# Fitting a nanobody to a greasy patch bordered by lysines

How does a binder cover exposed hydrophobic side chains while also accommodating the positive charges beside them? That is the problem at this site on a T9SS type A sorting domain-containing protein from Bacteroidales.

The target sequence is: MKHILLTSALSLIALLSSASTTGVPESGWESVKSDVQDTRMVVKEPEIEIRTAPLLIVVSTSQQVRIKIFSILGRLVSDATLQPGTSRLSLDSHGVYIVKAGTLTCKVAI

The starting nanobody is: EVQLVESGGGVVQPGGSLRLSCAASGSISSDHLMAWYRQAPGKQRELVALILNDSDIFSADSVKGRFTISRVNAKDTVYLQMNSLRPEDTALYYCYMLDFVSDGAEAYWGQGTLVTVSS

Predicted complex (target, then binder):
């Protein structure tokens, strides 16, 4: 029954994340249940962790948080509100990006 | 608003050093991303180095270990120390600032200072 429970939970989370039917712009963030492997820690705080891998940003948060991702040239790449848990965002270009999460500002290299 | 003025460019032989300075007309705070870009003839402008939060630094692989970005907020000034210069470092070097505002970010560019590495 393990795969059935995981499948059901993933389906519910995916519907909430991918549907974005409330009119909020789709950000491309996906909720995940298991550790994302081969990531580099960038920020480790009690309420939020930010990790990276090639073309990937992973955020784990204990509270609802609004995340903005900027290119270094100032283009807004993503603006989304993340729920408690772990979420991942795939990007289509390697480079340095700026992550703003609440009062936290950091750079990530992907 | 903010004006960025670069200085310190010039002609230097391979293996030499230069220090670029960028003076801002307005206040620079630790919340501003400061960077150096460069553009060689016929090439796209590329990031050389950036600094965020006074100490969080990234440098392009092509200059890593040779170039060092730094900032002195009390002087509203950003520096690029360039060591072990090579002919391929010849370019117009631009100071850059990214200012985060409530709805996004605003970019500011200097006019550039020319660095020529040649014998």

Every structure and binding effect here is computed, and none is measured. Numbering runs sequentially along each chain, without an antibody scheme. Substitutions are always in the binder, and the residues they touch belong to the target. Each mutant is built from and compared with the baseline, the best design so far.

## CDR2 and the target's strands

Leu50 and Phe58 in CDR2 rest on the target's Val96 and Lys107, while Tyr96 in CDR3 packs against Ile72 and Leu73 and hydrogen-bonds to the Ile72 backbone. Would binding stay the same with leucine 50 to valine, phenylalanine 58 to leucine and tyrosine 96 to phenylalanine?

No, it is predicted to decrease. Val50 no longer reaches Val96, and Phe96 loses Ile72 along with the hydrogen bond. Leu58 keeps both partners, so the shorter valine or the missing hydroxyl may be responsible.

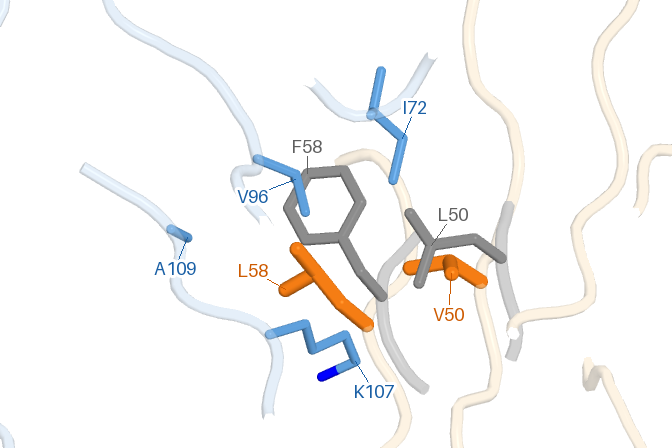
Phenylalanine 58 to leucine and leucine 50 to valine, with old side chains gray, new ones orange, and the target's Ile72, Val96, Lys107 and Ala109 blue. Throughout, dashed lines are the polar contacts of just the one model drawn; the text counts only contacts that most of the models share.

Leu52 lies across the target's Thr105, Cys106 and Lys107, and Gly104 grazes Phe70. Do leucine 50 to isoleucine, leucine 52 to tyrosine and glycine 104 to alanine enhance affinity, reduce it or leave it alone?

They leave predicted affinity about level. Ile50 trades Lys107 for Ile72, and Tyr52 keeps Cys106 and Lys107. The packing seems rearranged without net gain.

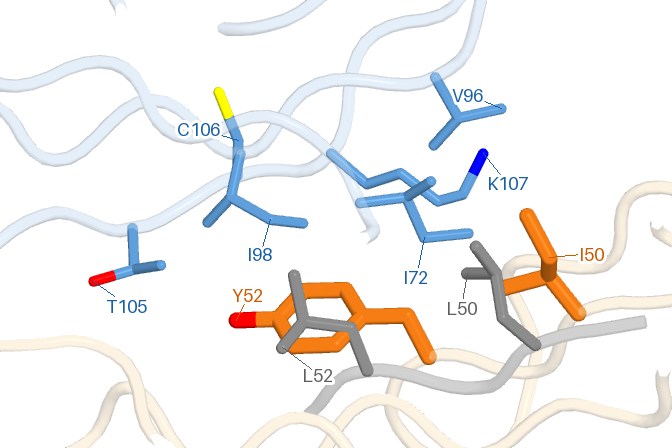
Leucine 52 to tyrosine and leucine 50 to isoleucine, near the target's Ile72, Val96 and Thr105 to Lys107.

Leu98 in CDR3 sits against the target's Ile72 and Gly74. Is binding impaired by leucine 98 to lysine together with leucine 52 to methionine?

Yes, severely in the prediction, which finds no reliable pose. Burying a charge against a hydrophobic loop is a plausible cause, though methionine may contribute.

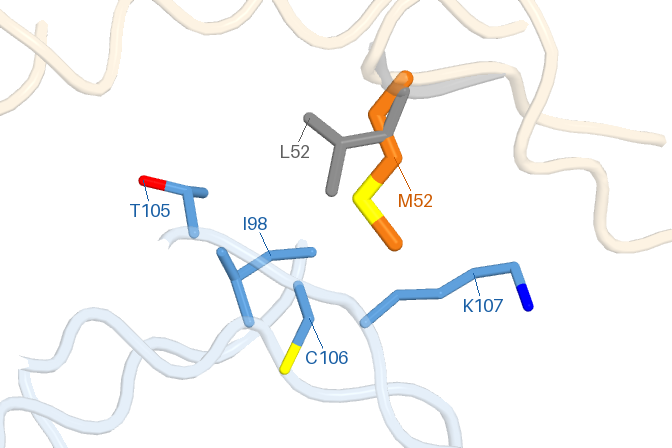
Leucine 52 to methionine, laid onto the baseline pose beside the target's Ile98 and Thr105 to Lys107.

Ala107 of the binder just brushes Leu73. Is alanine 107 to tyrosine, paired with leucine 52 to phenylalanine, beneficial, detrimental or neutral?

It is strongly detrimental to predicted binding. Tyr107 gains no real contact, Phe52 loses the target's Thr105, and the binder's Phe100 leaves Lys100. Since tyrosine is tolerated at 52, bulk at 107 may be the larger problem.

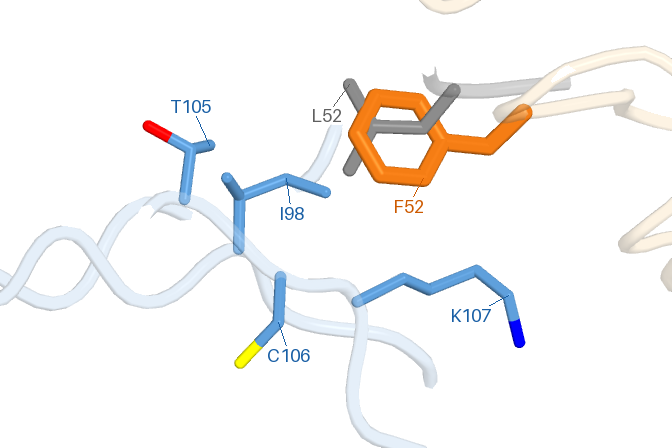
Leucine 52 to phenylalanine, beside the target's Ile98 and Thr105 to Lys107.

Asn53 only skims the target's Thr105. Do asparagine 53 to phenylalanine, leucine 50 to asparagine and tyrosine 96 to leucine give enhanced affinity?

No, predicted affinity is greatly diminished, and no convincing complex forms. A polar group facing the target's Val96 and the loss of the tyrosine's ring and hydroxyl could each be costly.

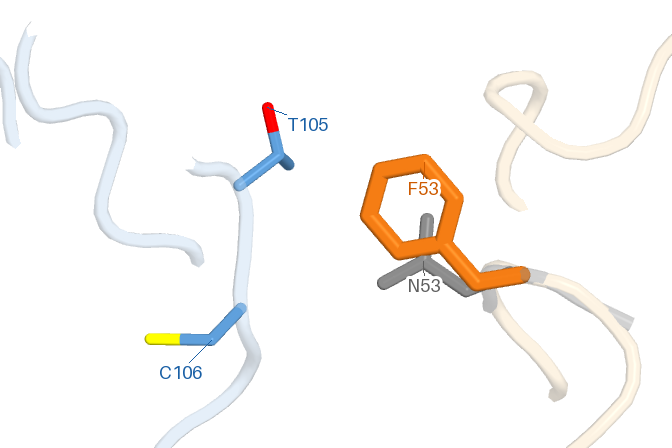
Asparagine 53 to phenylalanine, laid onto the baseline pose near the target's Thr105 and Cys106.

## The rim of the interface

His32 in CDR1 has no lasting contact, Phe58 covers Val96 and Lys107, and Ala105 in CDR3 meets Phe70 and Gly74. Would binding stay the same with histidine 32 to asparagine, phenylalanine 58 to tryptophan and alanine 105 to threonine?

No, it is predicted to increase, and this mutant becomes the baseline. Trp58 offers the same partners a broader ring, and the binder's Thr105 hydrogen-bonds to the Gly74 backbone. Asn32 touches nothing steadily, but neighboring Asp31 now forms a salt bridge with Lys100 and a hydrogen bond to the target's Thr105. Any of these could help.

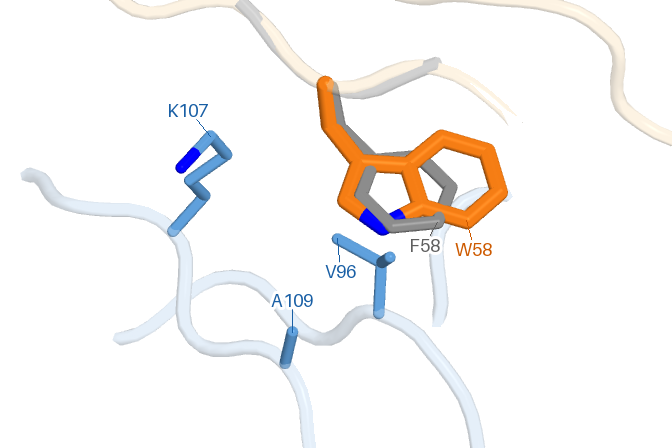
Phenylalanine 58 to tryptophan, against the target's Val96, Lys107 and Ala109.

Ile57 scarcely meets Lys107, and Ser102 now has no steady partner. Do isoleucine 57 to threonine and serine 102 to glutamate raise affinity, lower it or neither?

Neither, according to the prediction. Thr57 makes a backbone hydrogen bond to Lys107 and Glu102 stays unengaged, while the binder's Tyr37 loses Leu73.

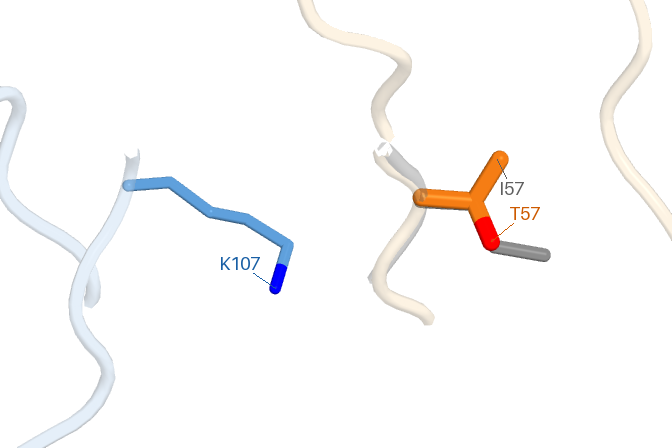
Isoleucine 57 to threonine, beside the target's Lys107.

Like Ser102, Asp54 and Asp99 make no regular contact. Is binding impaired by aspartate 54 to serine, aspartate 99 to asparagine and serine 102 to glutamate?

No, it is expected to be preserved. Only Glu102 reaches the target, faintly, at Lys68. These charges probably lie too far out to matter much.

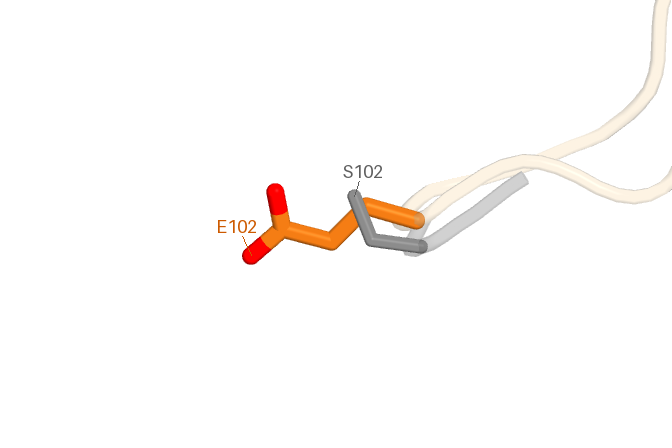
Serine 102 to glutamate, with no target residue close enough to draw.

## CDR3 and the target's loop

The binder's Tyr96 now packs on both Ile72 and Leu73 and hydrogen-bonds to their backbones, while Leu52 still spans the target's Thr105 to Lys107. Does tyrosine 96 to lysine, with leucine 52 to tyrosine, help, harm or do nothing?

It greatly harms predicted binding, leaving no dependable pose. Tyr52 is tolerated in an earlier mutant, so suspicion falls on the lysine, which replaces a well-packed ring with a flexible, charged chain.

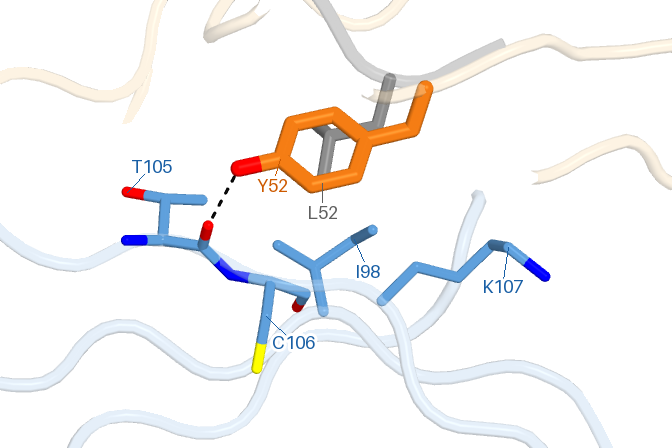
Leucine 52 to tyrosine, near the target's Ile98 and Thr105 to Lys107.

Leu98 touches Ile72 and Gly74, and Gly104 is barely within reach of Phe70. Do leucine 98 to isoleucine and glycine 104 to alanine enhance affinity?

No, computed affinity falls sharply. Ile98 in the binder keeps Ile72 but loses Gly74, and Ala104 makes no steady contact. That alanine also appears in a neutral mutant, suggesting that leucine's shape matters at 98: isoleucine is equally greasy but branches nearer the backbone.

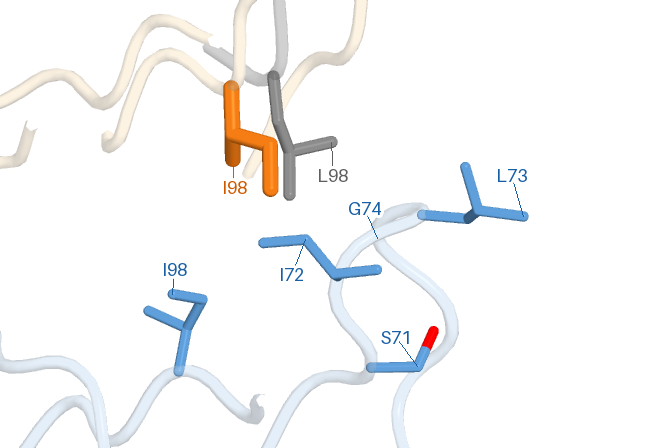
Leucine 98 to isoleucine, beside the target's Ser71 to Gly74 and Ile98.

The binder's Thr105 packs on Phe70 and bonds to Gly74, while Ile57 and Ala107 graze Lys107 and Leu73 respectively. Would binding stay the same with threonine 105 to alanine, isoleucine 57 to threonine and alanine 107 to glycine?

Yes, it is predicted to stay about the same. Ala105 keeps Phe70 without the hydrogen bond, Gly107 loses touch, and Thr57 again bonds to Lys107 through its backbone. The Gly74 bond looks dispensable, unless the gain at 57 offsets it.

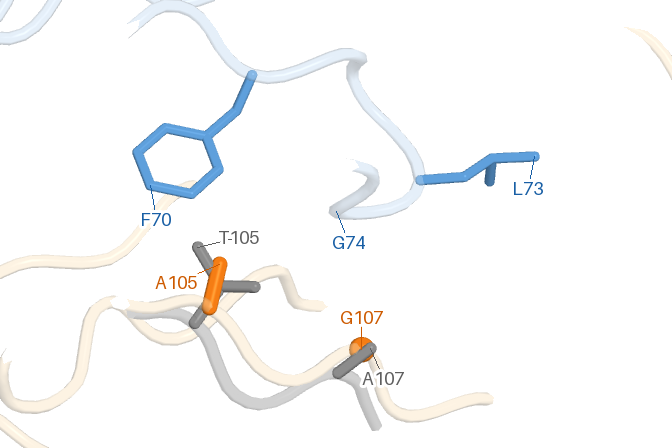
Threonine 105 to alanine and alanine 107 to glycine, near the target's Phe70, Leu73 and Gly74.

## CDR1, CDR2 and the lysines

Leu33 nestles against the target's Ile72 and Ile98, Asp56 forms a salt bridge with Lys107, and Trp58 covers Val96 and Lys107. Are leucine 33 to phenylalanine, aspartate 56 to glutamate and tryptophan 58 to tyrosine enhancing, reducing or neutral?

They strongly reduce predicted affinity, and the pose becomes uncertain. A ring may crowd position 33, or the longer acid may misplace its charge.

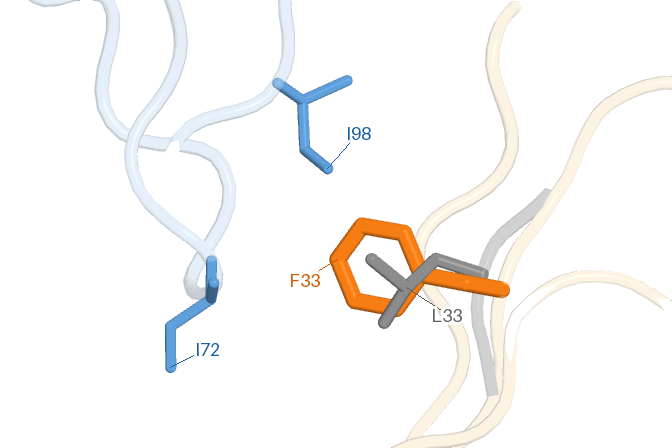
Leucine 33 to phenylalanine, beside the target's Ile72 and Ile98.

Asp31 engages the target's Lys100 and Thr105, Leu50 now rests on Ile72 and Val96, and Leu52 lies along Thr105 to Lys107. Is binding impaired by aspartate 31 to glutamine, leucine 50 to methionine and leucine 52 to phenylalanine?

Yes, badly in the prediction. Met50 and Phe52 keep the old partners and Gln31 keeps the hydrogen bond, but the salt bridge disappears. The binder's Phe100 also leaves Lys100, and Trp58 leaves Lys107. Poorer engagement of both lysines may explain the drop.

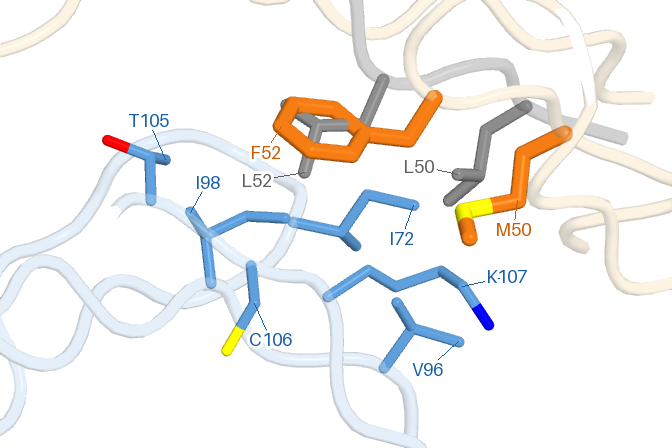
Leucine 52 to phenylalanine and leucine 50 to methionine, near the target's Ile72, Val96, Ile98 and Thr105 to Lys107.

With Leu52 on that same strand, Ile57 grazing Lys107 and the binder's Thr105 bonded to Gly74, are leucine 52 to tryptophan, isoleucine 57 to asparagine and threonine 105 to leucine beneficial, detrimental or neutral?

They are predicted to be highly detrimental. Trp52 adds the target's Ile98, but Asn57 loses touch, Leu105 keeps only Phe70, and Asp31 loses all its contacts. The large indole may displace Asp31.

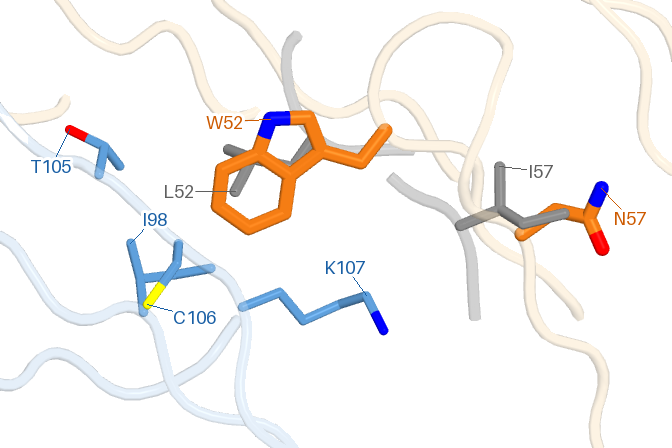
Leucine 52 to tryptophan and isoleucine 57 to asparagine, beside the target's Ile98 and Thr105 to Lys107.

Leu33 holds two target isoleucines, Asp56 pairs with Lys107, and Asp103 skims Lys68. Do leucine 33 to proline, aspartate 56 to glutamate and aspartate 103 to serine improve affinity?

No, expected affinity is far lower, with no settled pose. Proline could remove packing and distort the backbone, though glutamate 56 is again a suspect.

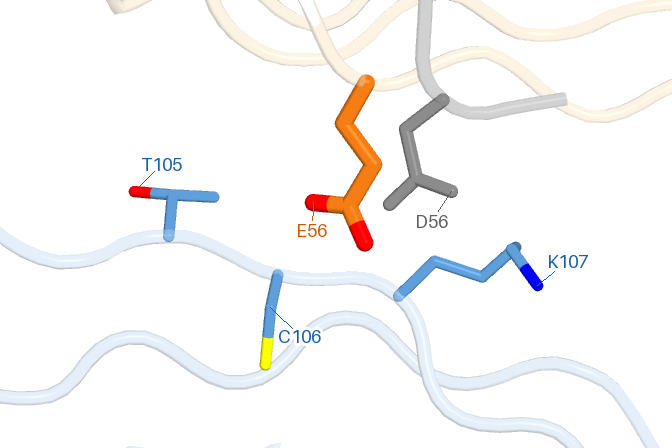
Aspartate 56 to glutamate, near the target's Thr105, Cys106 and Lys107.

Ser55 has no steady partner, and Ile57 hardly reaches Lys107. Would binding stay the same with serine 55 to glycine and isoleucine 57 to tyrosine?

No, it is predicted to increase, making this the new baseline. Gly55 stays out of contact, and Tyr57 forms a backbone hydrogen bond to Lys107. Threonine makes that bond without a gain, so contacts do not explain the result. Glycine may ease the CDR2 turn.

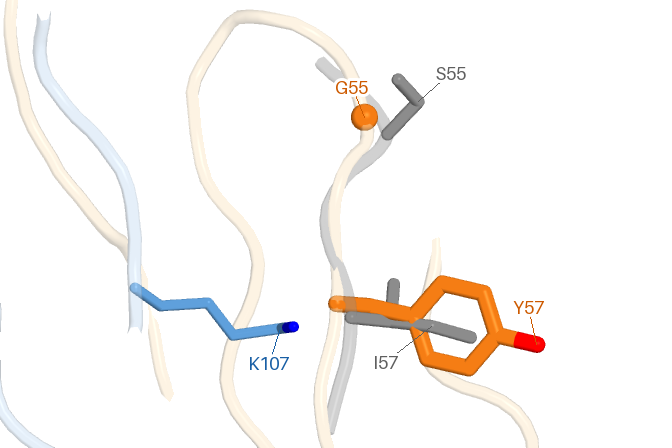
Isoleucine 57 to tyrosine and serine 55 to glycine, beside the target's Lys107.

Asp56 still pairs with Lys107, and Tyr96 still grips Ile72 and Leu73. Do aspartate 56 to proline and tyrosine 96 to leucine raise affinity, lower it or leave it unchanged?

They lower predicted affinity drastically, and no trustworthy pose remains. Neither replacement side chain can make the original polar bonds, so two anchors are probably lost together.

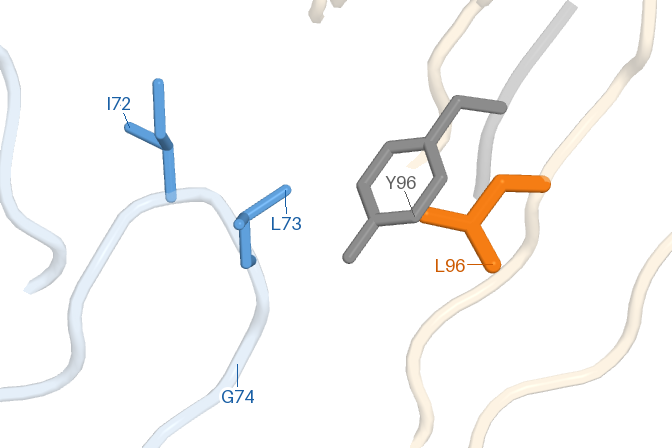
Tyrosine 96 to leucine, beside the target's Ile72, Leu73 and Gly74.

## The whole interface

The best design carries histidine 32 to asparagine, serine 55 to glycine, isoleucine 57 to tyrosine, phenylalanine 58 to tryptophan and alanine 105 to threonine. It is predicted to bind far better than the start, with a confidently modelled interface.

Its sequence is: EVQLVESGGGVVQPGGSLRLSCAASGSISSDNLMAWYRQAPGKQRELVALILNDGDYWSADSVKGRFTISRVNAKDTVYLQMNSLRPEDTALYYCYMLDFVSDGTEAYWGQGTLVTVSS

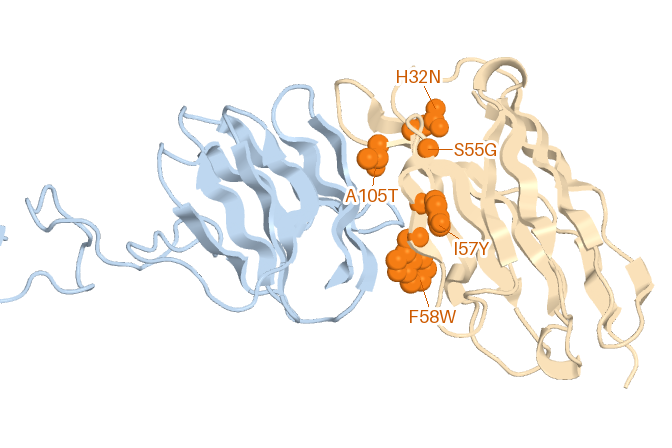
The final complex, with the target pale blue, the binder pale orange and side chains that differ from the start as orange spheres.

What does this target want from a binder? The predictions favor close hydrophobic cover of its Ile72 to Gly74 loop by the binder's Tyr96 and Leu98, backed by framework Tyr37 and Trp109. Tyrosine suits 96 because it can both pack and bond to the loop's backbone. Over the target's strands they favor leucines at binder positions 33, 50 and 52, tryptophan at 58 and phenylalanine at 100, although isoleucine 50 with tyrosine 52 is tolerated. At the rim, Asp31 and Asp56 answer the target's Lys100 and Lys107.

Because substitutions come in groups, individual blame remains an inference. Still, the predictions argue against lysine at binder positions 96 or 98, isoleucine at 98, phenylalanine or tryptophan at 52, and replacing Tyr96, Leu33 or either bridging aspartate.